The starting design is an 80-residue minibinder that meets its target, a histidine phosphatase family protein from Bacillota, with two helices and the loop between them.

Target sequence: MATFYLIRHGKPDYTYGDTHGFIGQGHDFAPLKQDRIKEVIETSKDVRLKNAQIIVASPYTRALQTASIISKETGLEIVVESDIREWQPDLTYQYKNSDEMKGYYKEYIENNGIYPINEKRKWETKEQLKNRVMSVIEKYKEKYDTVIVVAHKMAFQSICDCGDMKPAEIFEATFK

Starting design: MEEIVRKKRRKMETIAEFADDDDTAEEIRERGTAIAEHSVEEYRRRGEYDAAQAAELERRLREAIDEVTAEFEERQRAKQ

Predicted complex (target, then binder):
Amino acid sequence: MATFYLIRHGKPDYTYGDTHGFIGQGHDFAPLKQDRIKEVIETSKDVRLKNAQIIVASPYTRALQTASIISKETGLEIVVESDIREWQPDLTYQYKNSDEMKGYYKEYIENNGIYPINEKRKWETKEQLKNRVMSVIEKYKEKYDTVIVVAHKMAFQSICDCGDMKPAEIFEATFK
Amino acid sequence: MEEIVRKKRRKMETIAEFADDDDTAEEIRERGTAIAEHSVEEYRRRGEYDAAQAAELERRLREAIDEVTAEFEERQRAKQ
């Protein structure tokens, strides 16, 4: 059994991607909003984090930037795990615009994250998301007693009942 | 021009529709304004629009920002 401090990344600034026609991965590059970095700094000083042993972070810029601020305050090393990245609207990374991504998300919601019988879709299922995120949790619970995880709202919702976490919010969870 | 305005408005609408729970109307307006200013600058710089056309594009995109932001604000109030 290990304690996990699940931290949702800070508030991202999407304006560069919005104006430069980034498709798909472009939103993955979004940095933290400059005037909201102070919230991450406050989170990094939360006394609960003093007993943590490692930071495990999603590879997306907003998560890594958040993790870097926490690392600076805590002195902890960061390990990057691609499998705690946010829900994938298109597992092939081939969508052309935000309208396609919106359509995939609407379909995911309408189908409760499950493919229609005998059919396949481009969007990541609820089970696929849970399985990859839990594989990371299982890996680190065997190595450490207390772990910081910096990732995303839907990723965390897939593995626990954490609700609608705000940017930079900490949710304490334990896994057997 | 009409097609350009429709495309940029749709992008603004998508931003507002998929806003996070903690997104504010001010933040929605900021993103829409960035899109509008960039669009006006690009069409002018490429020589596709003269000064009068750029001013008209800006006016129409600002109307779109105001309408999208107002609709977003109304939805937020309904959530209370």

All structures here are predicted, and every effect on binding is judged from those models rather than measured.

On the binder's first helix, R10, E17 and F18 lie against the target's helical residues D99, K102 and Y105, while binder K11 reaches target D18. The binder's loop carries four aspartates, D20 to D23, near target R8, K11, K153, D164 and P167. Its second helix pairs E27 and E30 with basic target residues, then lays R31, A34, I35 and H38 along target Y14, T15, D18 and T19.

The first mutant changes F to M at position 18, in the first helix, where phenylalanine rests against target K102 and Y105. Under this mutation, predicted affinity for the target goes up, and M18 is carried forward. Methionine keeps both contacts and adds target M101, while binder T14 gains a hydrogen bond to target D99 and contact with K102. A flexible chain may fit this helical surface more closely than a rigid ring.

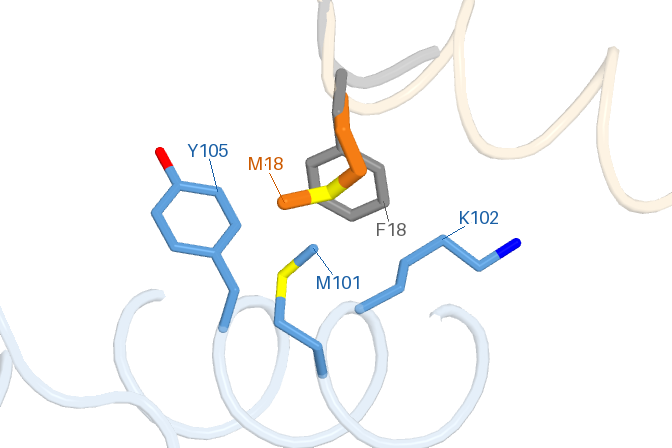
F to M at position 18 beside target M101, K102 and Y105, with the old side chain in gray, the new one in orange and target residues in blue. Each close-up shows one of several predicted models, with close polar atoms joined by dashes; a bond that most other predictions lack is treated as absent in the text.

In the second helix, R to Q at position 31 replaces an arginine that leans on target Y14 and forms a salt bridge with target D18. If this is applied to the binder, binding is predicted to fall sharply, so R31 stays. Glutamine hydrogen-bonds to target T15 and D18, but binder A34 and I35 lose their contacts with those residues, even as binder I15 and H38 pick up contacts. Neutral hydrogen bonds seem a poor substitute for arginine's charge and reach.

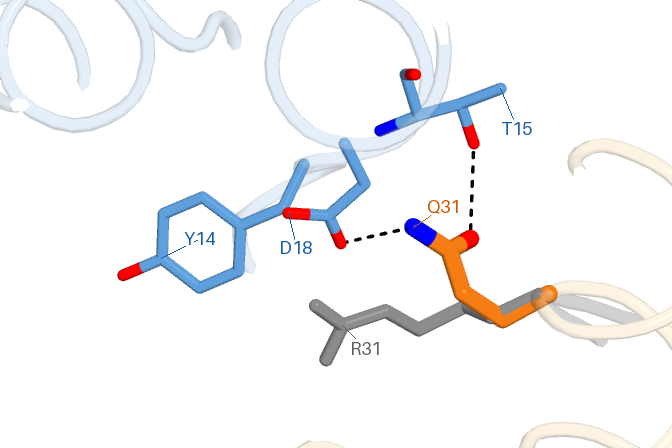
R to Q at position 31, with target Y14, T15 and D18.

D to Y at position 20 alters a loop aspartate that bridges to both R8 and K153 of the target. The mutation is expected to weaken binding greatly and is dropped. The model cannot place this mutant reliably, so its contacts are unknown. Losing the charge between two basic residues is a plausible cause, perhaps compounded by the ring's bulk.

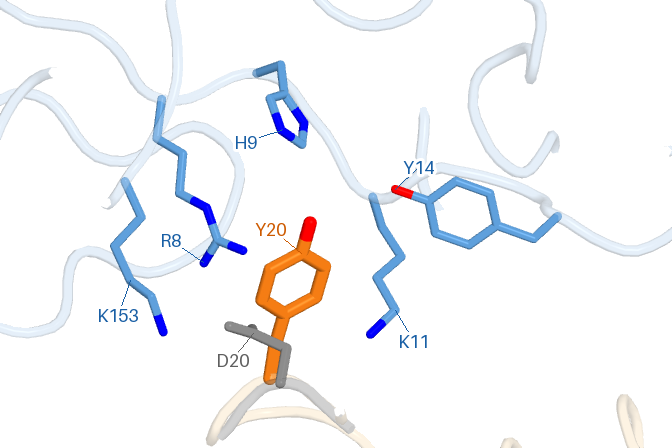
D to Y at position 20, with target R8, H9, K11, Y14 and K153.

I to Y at position 15 changes a first-helix residue that only grazes target D18. This mutant probably binds far less strongly, according to the prediction, and I15 is retained. Tyrosine hydrogen-bonds to target D18 and lies against both D18 and S98. These added contacts do not explain the loss.

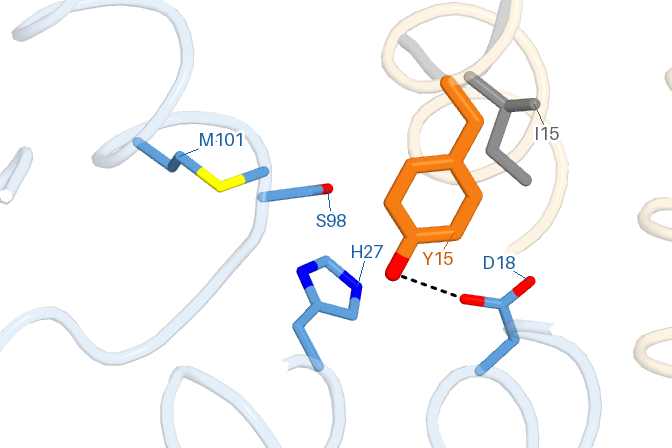
I to Y at position 15, with target D18, H27, S98 and M101.

Next is D to W at position 22, in the loop. In the best design so far, this aspartate forms salt bridges with target K11 and R36, hydrogen-bonds to that lysine through its own backbone, and touches target P167. In terms of predicted binding, the mutation is an improvement, and W22 joins M18. Tryptophan lies along target M165, K166 and P167 and hydrogen-bonds to the backbone of D164 and M165. Binder D21 now touches target D164, and binder D20 also sits near that like charge. Broad coverage of this target loop apparently outweighs the lost salt bridges.

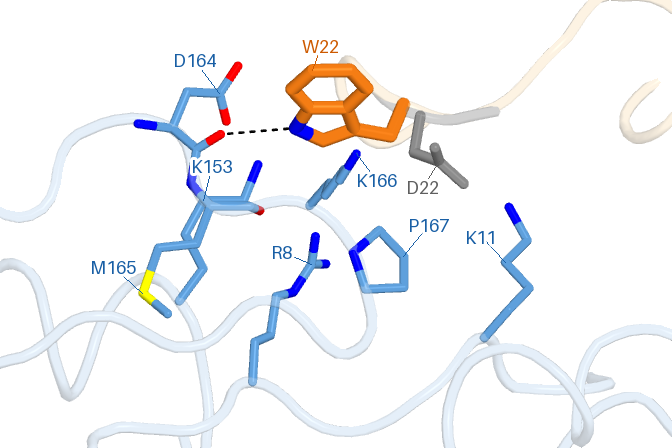
D to W at position 22, with target residues including D164, M165, K166 and P167.

D to E at position 20 lengthens the acid paired with target R8 and K153 by one carbon. Under this mutation, modelled affinity goes down, and D20 stays. Glutamate keeps both salt bridges, but binder W22 loses its two hydrogen bonds to the target backbone, and binder D21 no longer rests on target D164. The extra length may preserve the charge pairs at the cost of unsettling the neighbouring loop residues.

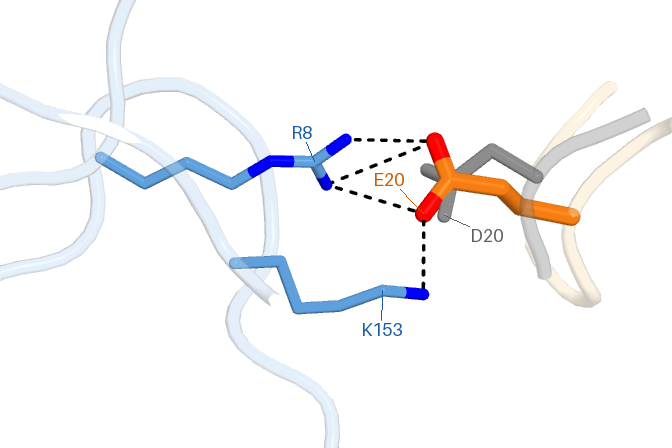
D to E at position 20, with target R8 and K153.

E to D at position 27 shortens a second-helix acid that pairs with target K11 and R36. With this applied to the binder, computed binding goes up, and D27 is kept alongside M18 and W22. Aspartate retains only the bridge to target K11, and binder D20 is no longer close to target D164. Relief of that repulsion may contribute, though the contacts alone give no clear explanation.

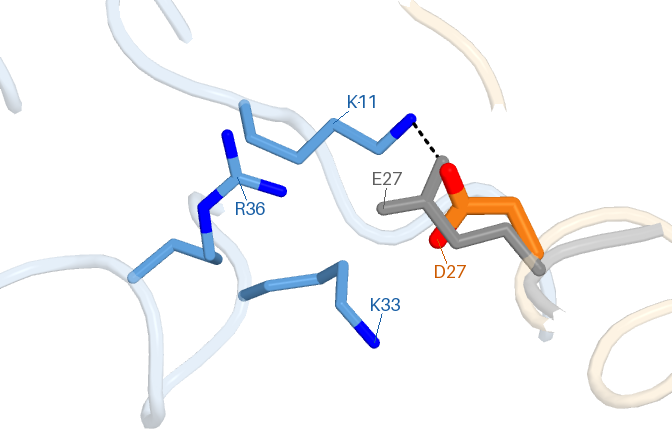
E to D at position 27, with target K11, K33 and R36.

R to S at position 31 puts a small polar residue in place of the arginine that meets target Y14 and D18. It is expected to weaken binding and is not adopted. Serine hardly reaches target D18, and binder I35 loses its contact with that residue while binder I15 gains one. As with glutamine, the likely cost is the missing salt bridge together with the packing against target Y14.

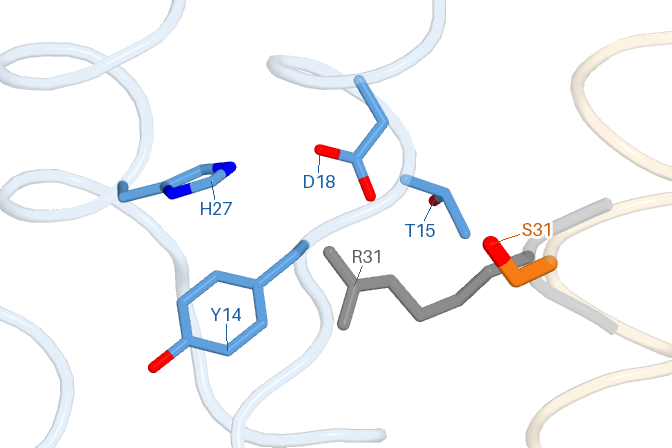
R to S at position 31, with target Y14, T15, D18 and H27.

W to E at position 22 returns an acid to the spot where tryptophan covers target D164 through P167. The mutant is predicted to bind much less strongly, so W22 remains. Glutamate touches only target P167, the backbone hydrogen bonds vanish, and binder D21 comes away from target D164. This supports the inference that the position benefits more from a broad ring with a hydrogen-bond donor than from negative charge.

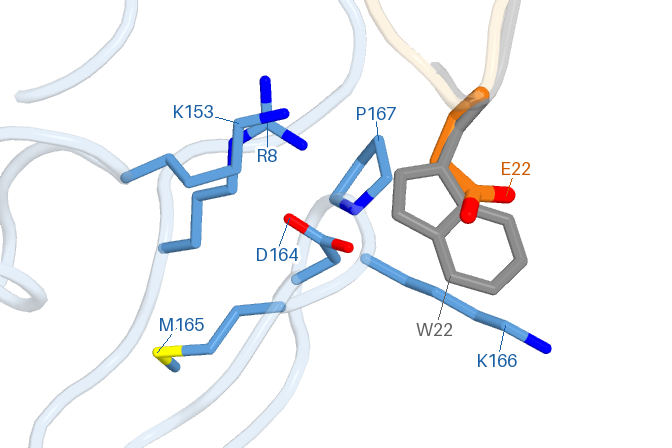
W to E at position 22, with target R8, K153 and D164 through P167.

E to D at position 17 trims a first-helix glutamate that both lies against target K102 and pairs with its charge. In terms of predicted binding, this is neither a gain nor a loss, and the best design so far keeps E17. Aspartate holds the salt bridge without the packing, which suggests that the extra length matters little here.

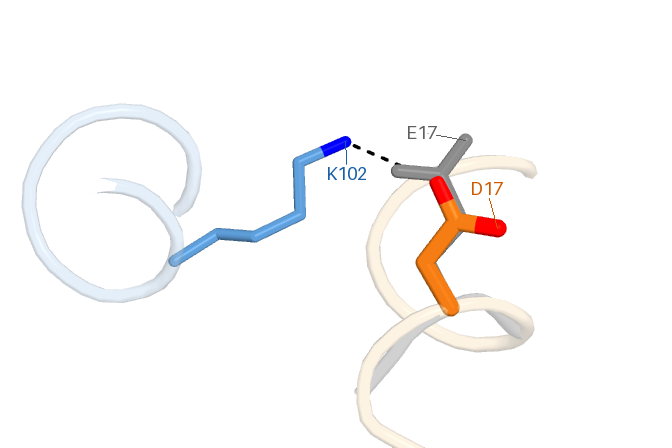
E to D at position 17, with target K102.

D to N at position 23 swaps a loop acid, salt-bridged to target K11, for its amide. Under this mutation, predicted affinity drops steeply, and D23 is retained. Asparagine only brushes that lysine. Binder W22 gains hydrogen bonds to target K11 and D164, while binder D21 loses its packing against the latter. Because aspartate and asparagine are nearly the same size, charge is the likeliest difference.

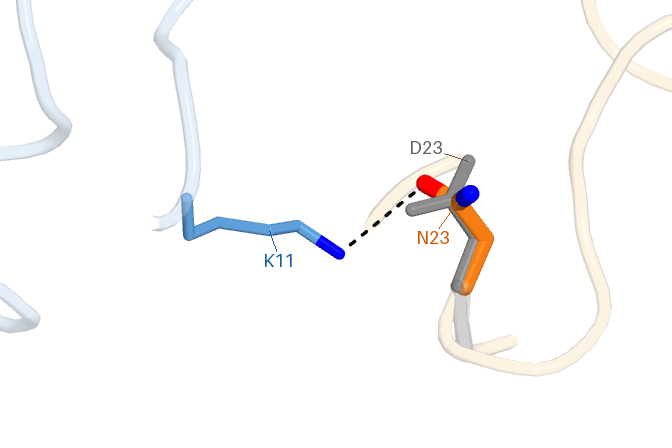
D to N at position 23, with target K11.

A to S at position 34 adds a hydroxyl to a second-helix residue that sits against target T15. If it is applied, modelled binding stays about flat, and A34 is left in place. Serine makes the same contact and finds no new hydrogen bond to the target, so either small side chain seems to serve.

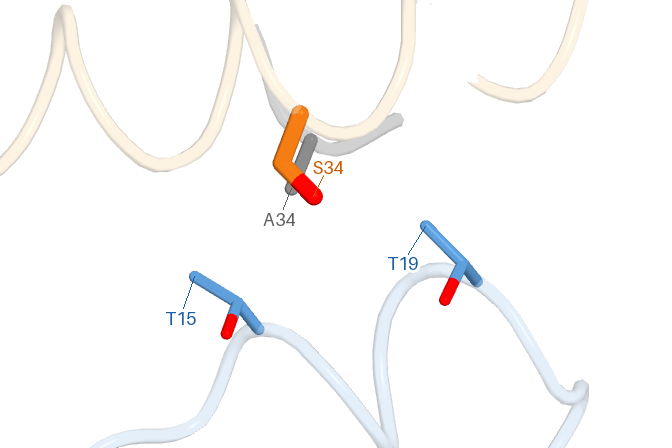
A to S at position 34, with target T15 and T19.

D to N at position 20 makes an amide of the aspartate that bridges target R8 and K153. It is expected to weaken binding substantially and is set aside. Asparagine makes only faint contact with the two basic residues. Taken with the tyrosine and glutamate mutants, this suggests that the site needs a negative charge first and a short side chain second.

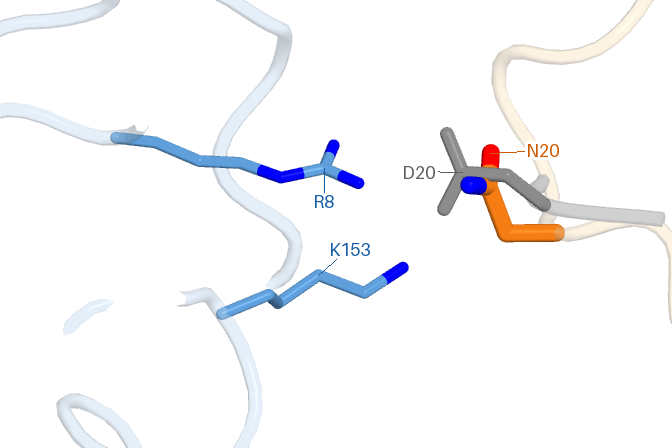
D to N at position 20, with target R8 and K153.

T to I at position 14 replaces a first-helix threonine that touches target S98 and K102 and hydrogen-bonds to target D99. By the prediction, this mutant probably binds about as strongly, and T14 stays. Isoleucine lies against all three residues without the hydrogen bond. Binder M18 gains contact with target M101, while binder D20 comes near target D164 again. The added packing may roughly balance these costs.

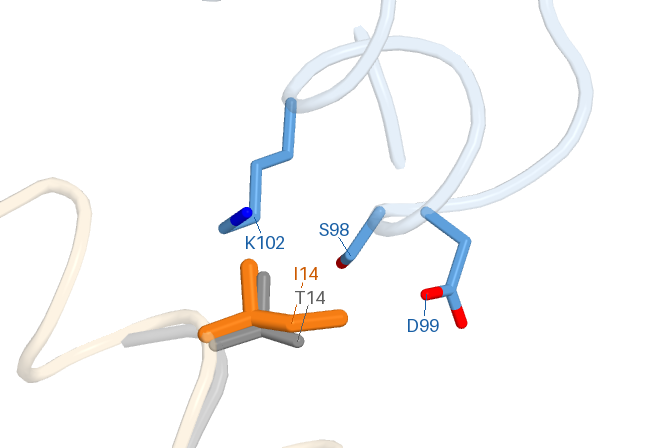
T to I at position 14, with target S98, D99 and K102.

D to Y at position 21 changes the loop aspartate that rests against target D164 despite their like charges. In terms of predicted binding, it is a large step backward from the best design so far, and D21 is kept. No dependable binding pose emerges, so contacts cannot explain the result. The loop may lack room for a ring here, or may rely on aspartate for its shape.

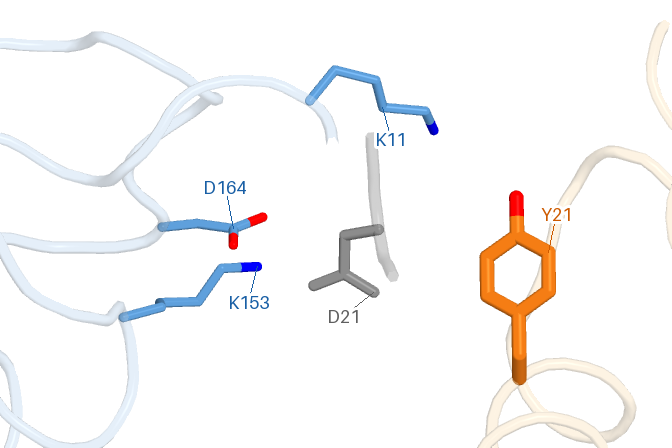
D to Y at position 21, laid onto the earlier design's pose, with target K11, K153 and D164.

The best design overall carries three mutations: F to M at position 18, D to W at position 22 and E to D at position 27. It is predicted to bind far better than the starting design, and its interface is modelled with confidence.

Final design: MEEIVRKKRRKMETIAEMADDWDTAEDIRERGTAIAEHSVEEYRRRGEYDAAQAAELERRLREAIDEVTAEFEERQRAKQ

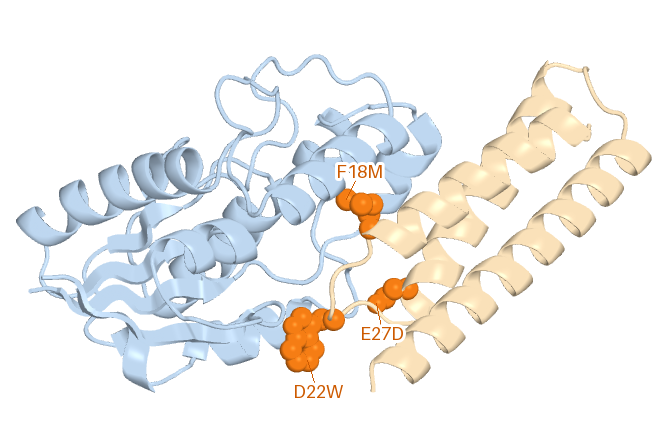
The whole final complex, with the target in pale blue, the binder in pale orange and the side chains that differ from the start as orange spheres.

Against this target, the predictions favor an acidic binder loop with one large aromatic residue. They prefer aspartate at position 20 for target R8 and K153, a negative charge at position 23 for target K11, and tryptophan at position 22 to cover target D164 through P167. Aspartate at position 21 is worth keeping despite the nearby like charge, although tyrosine is the only alternative tried.

On the binder's helices, the models favor methionine at position 18 against target K102 and Y105, aspartate over glutamate at position 27, and arginine at position 31 for target Y14 and D18. There is latitude for T or I at position 14, E or D at position 17, and A or S at position 34. The predictions argue against neutralizing position 20 or 23, lengthening position 20, returning an acid to position 22, putting a shorter neutral residue at position 31, or placing tyrosine at position 15, 20 or 21.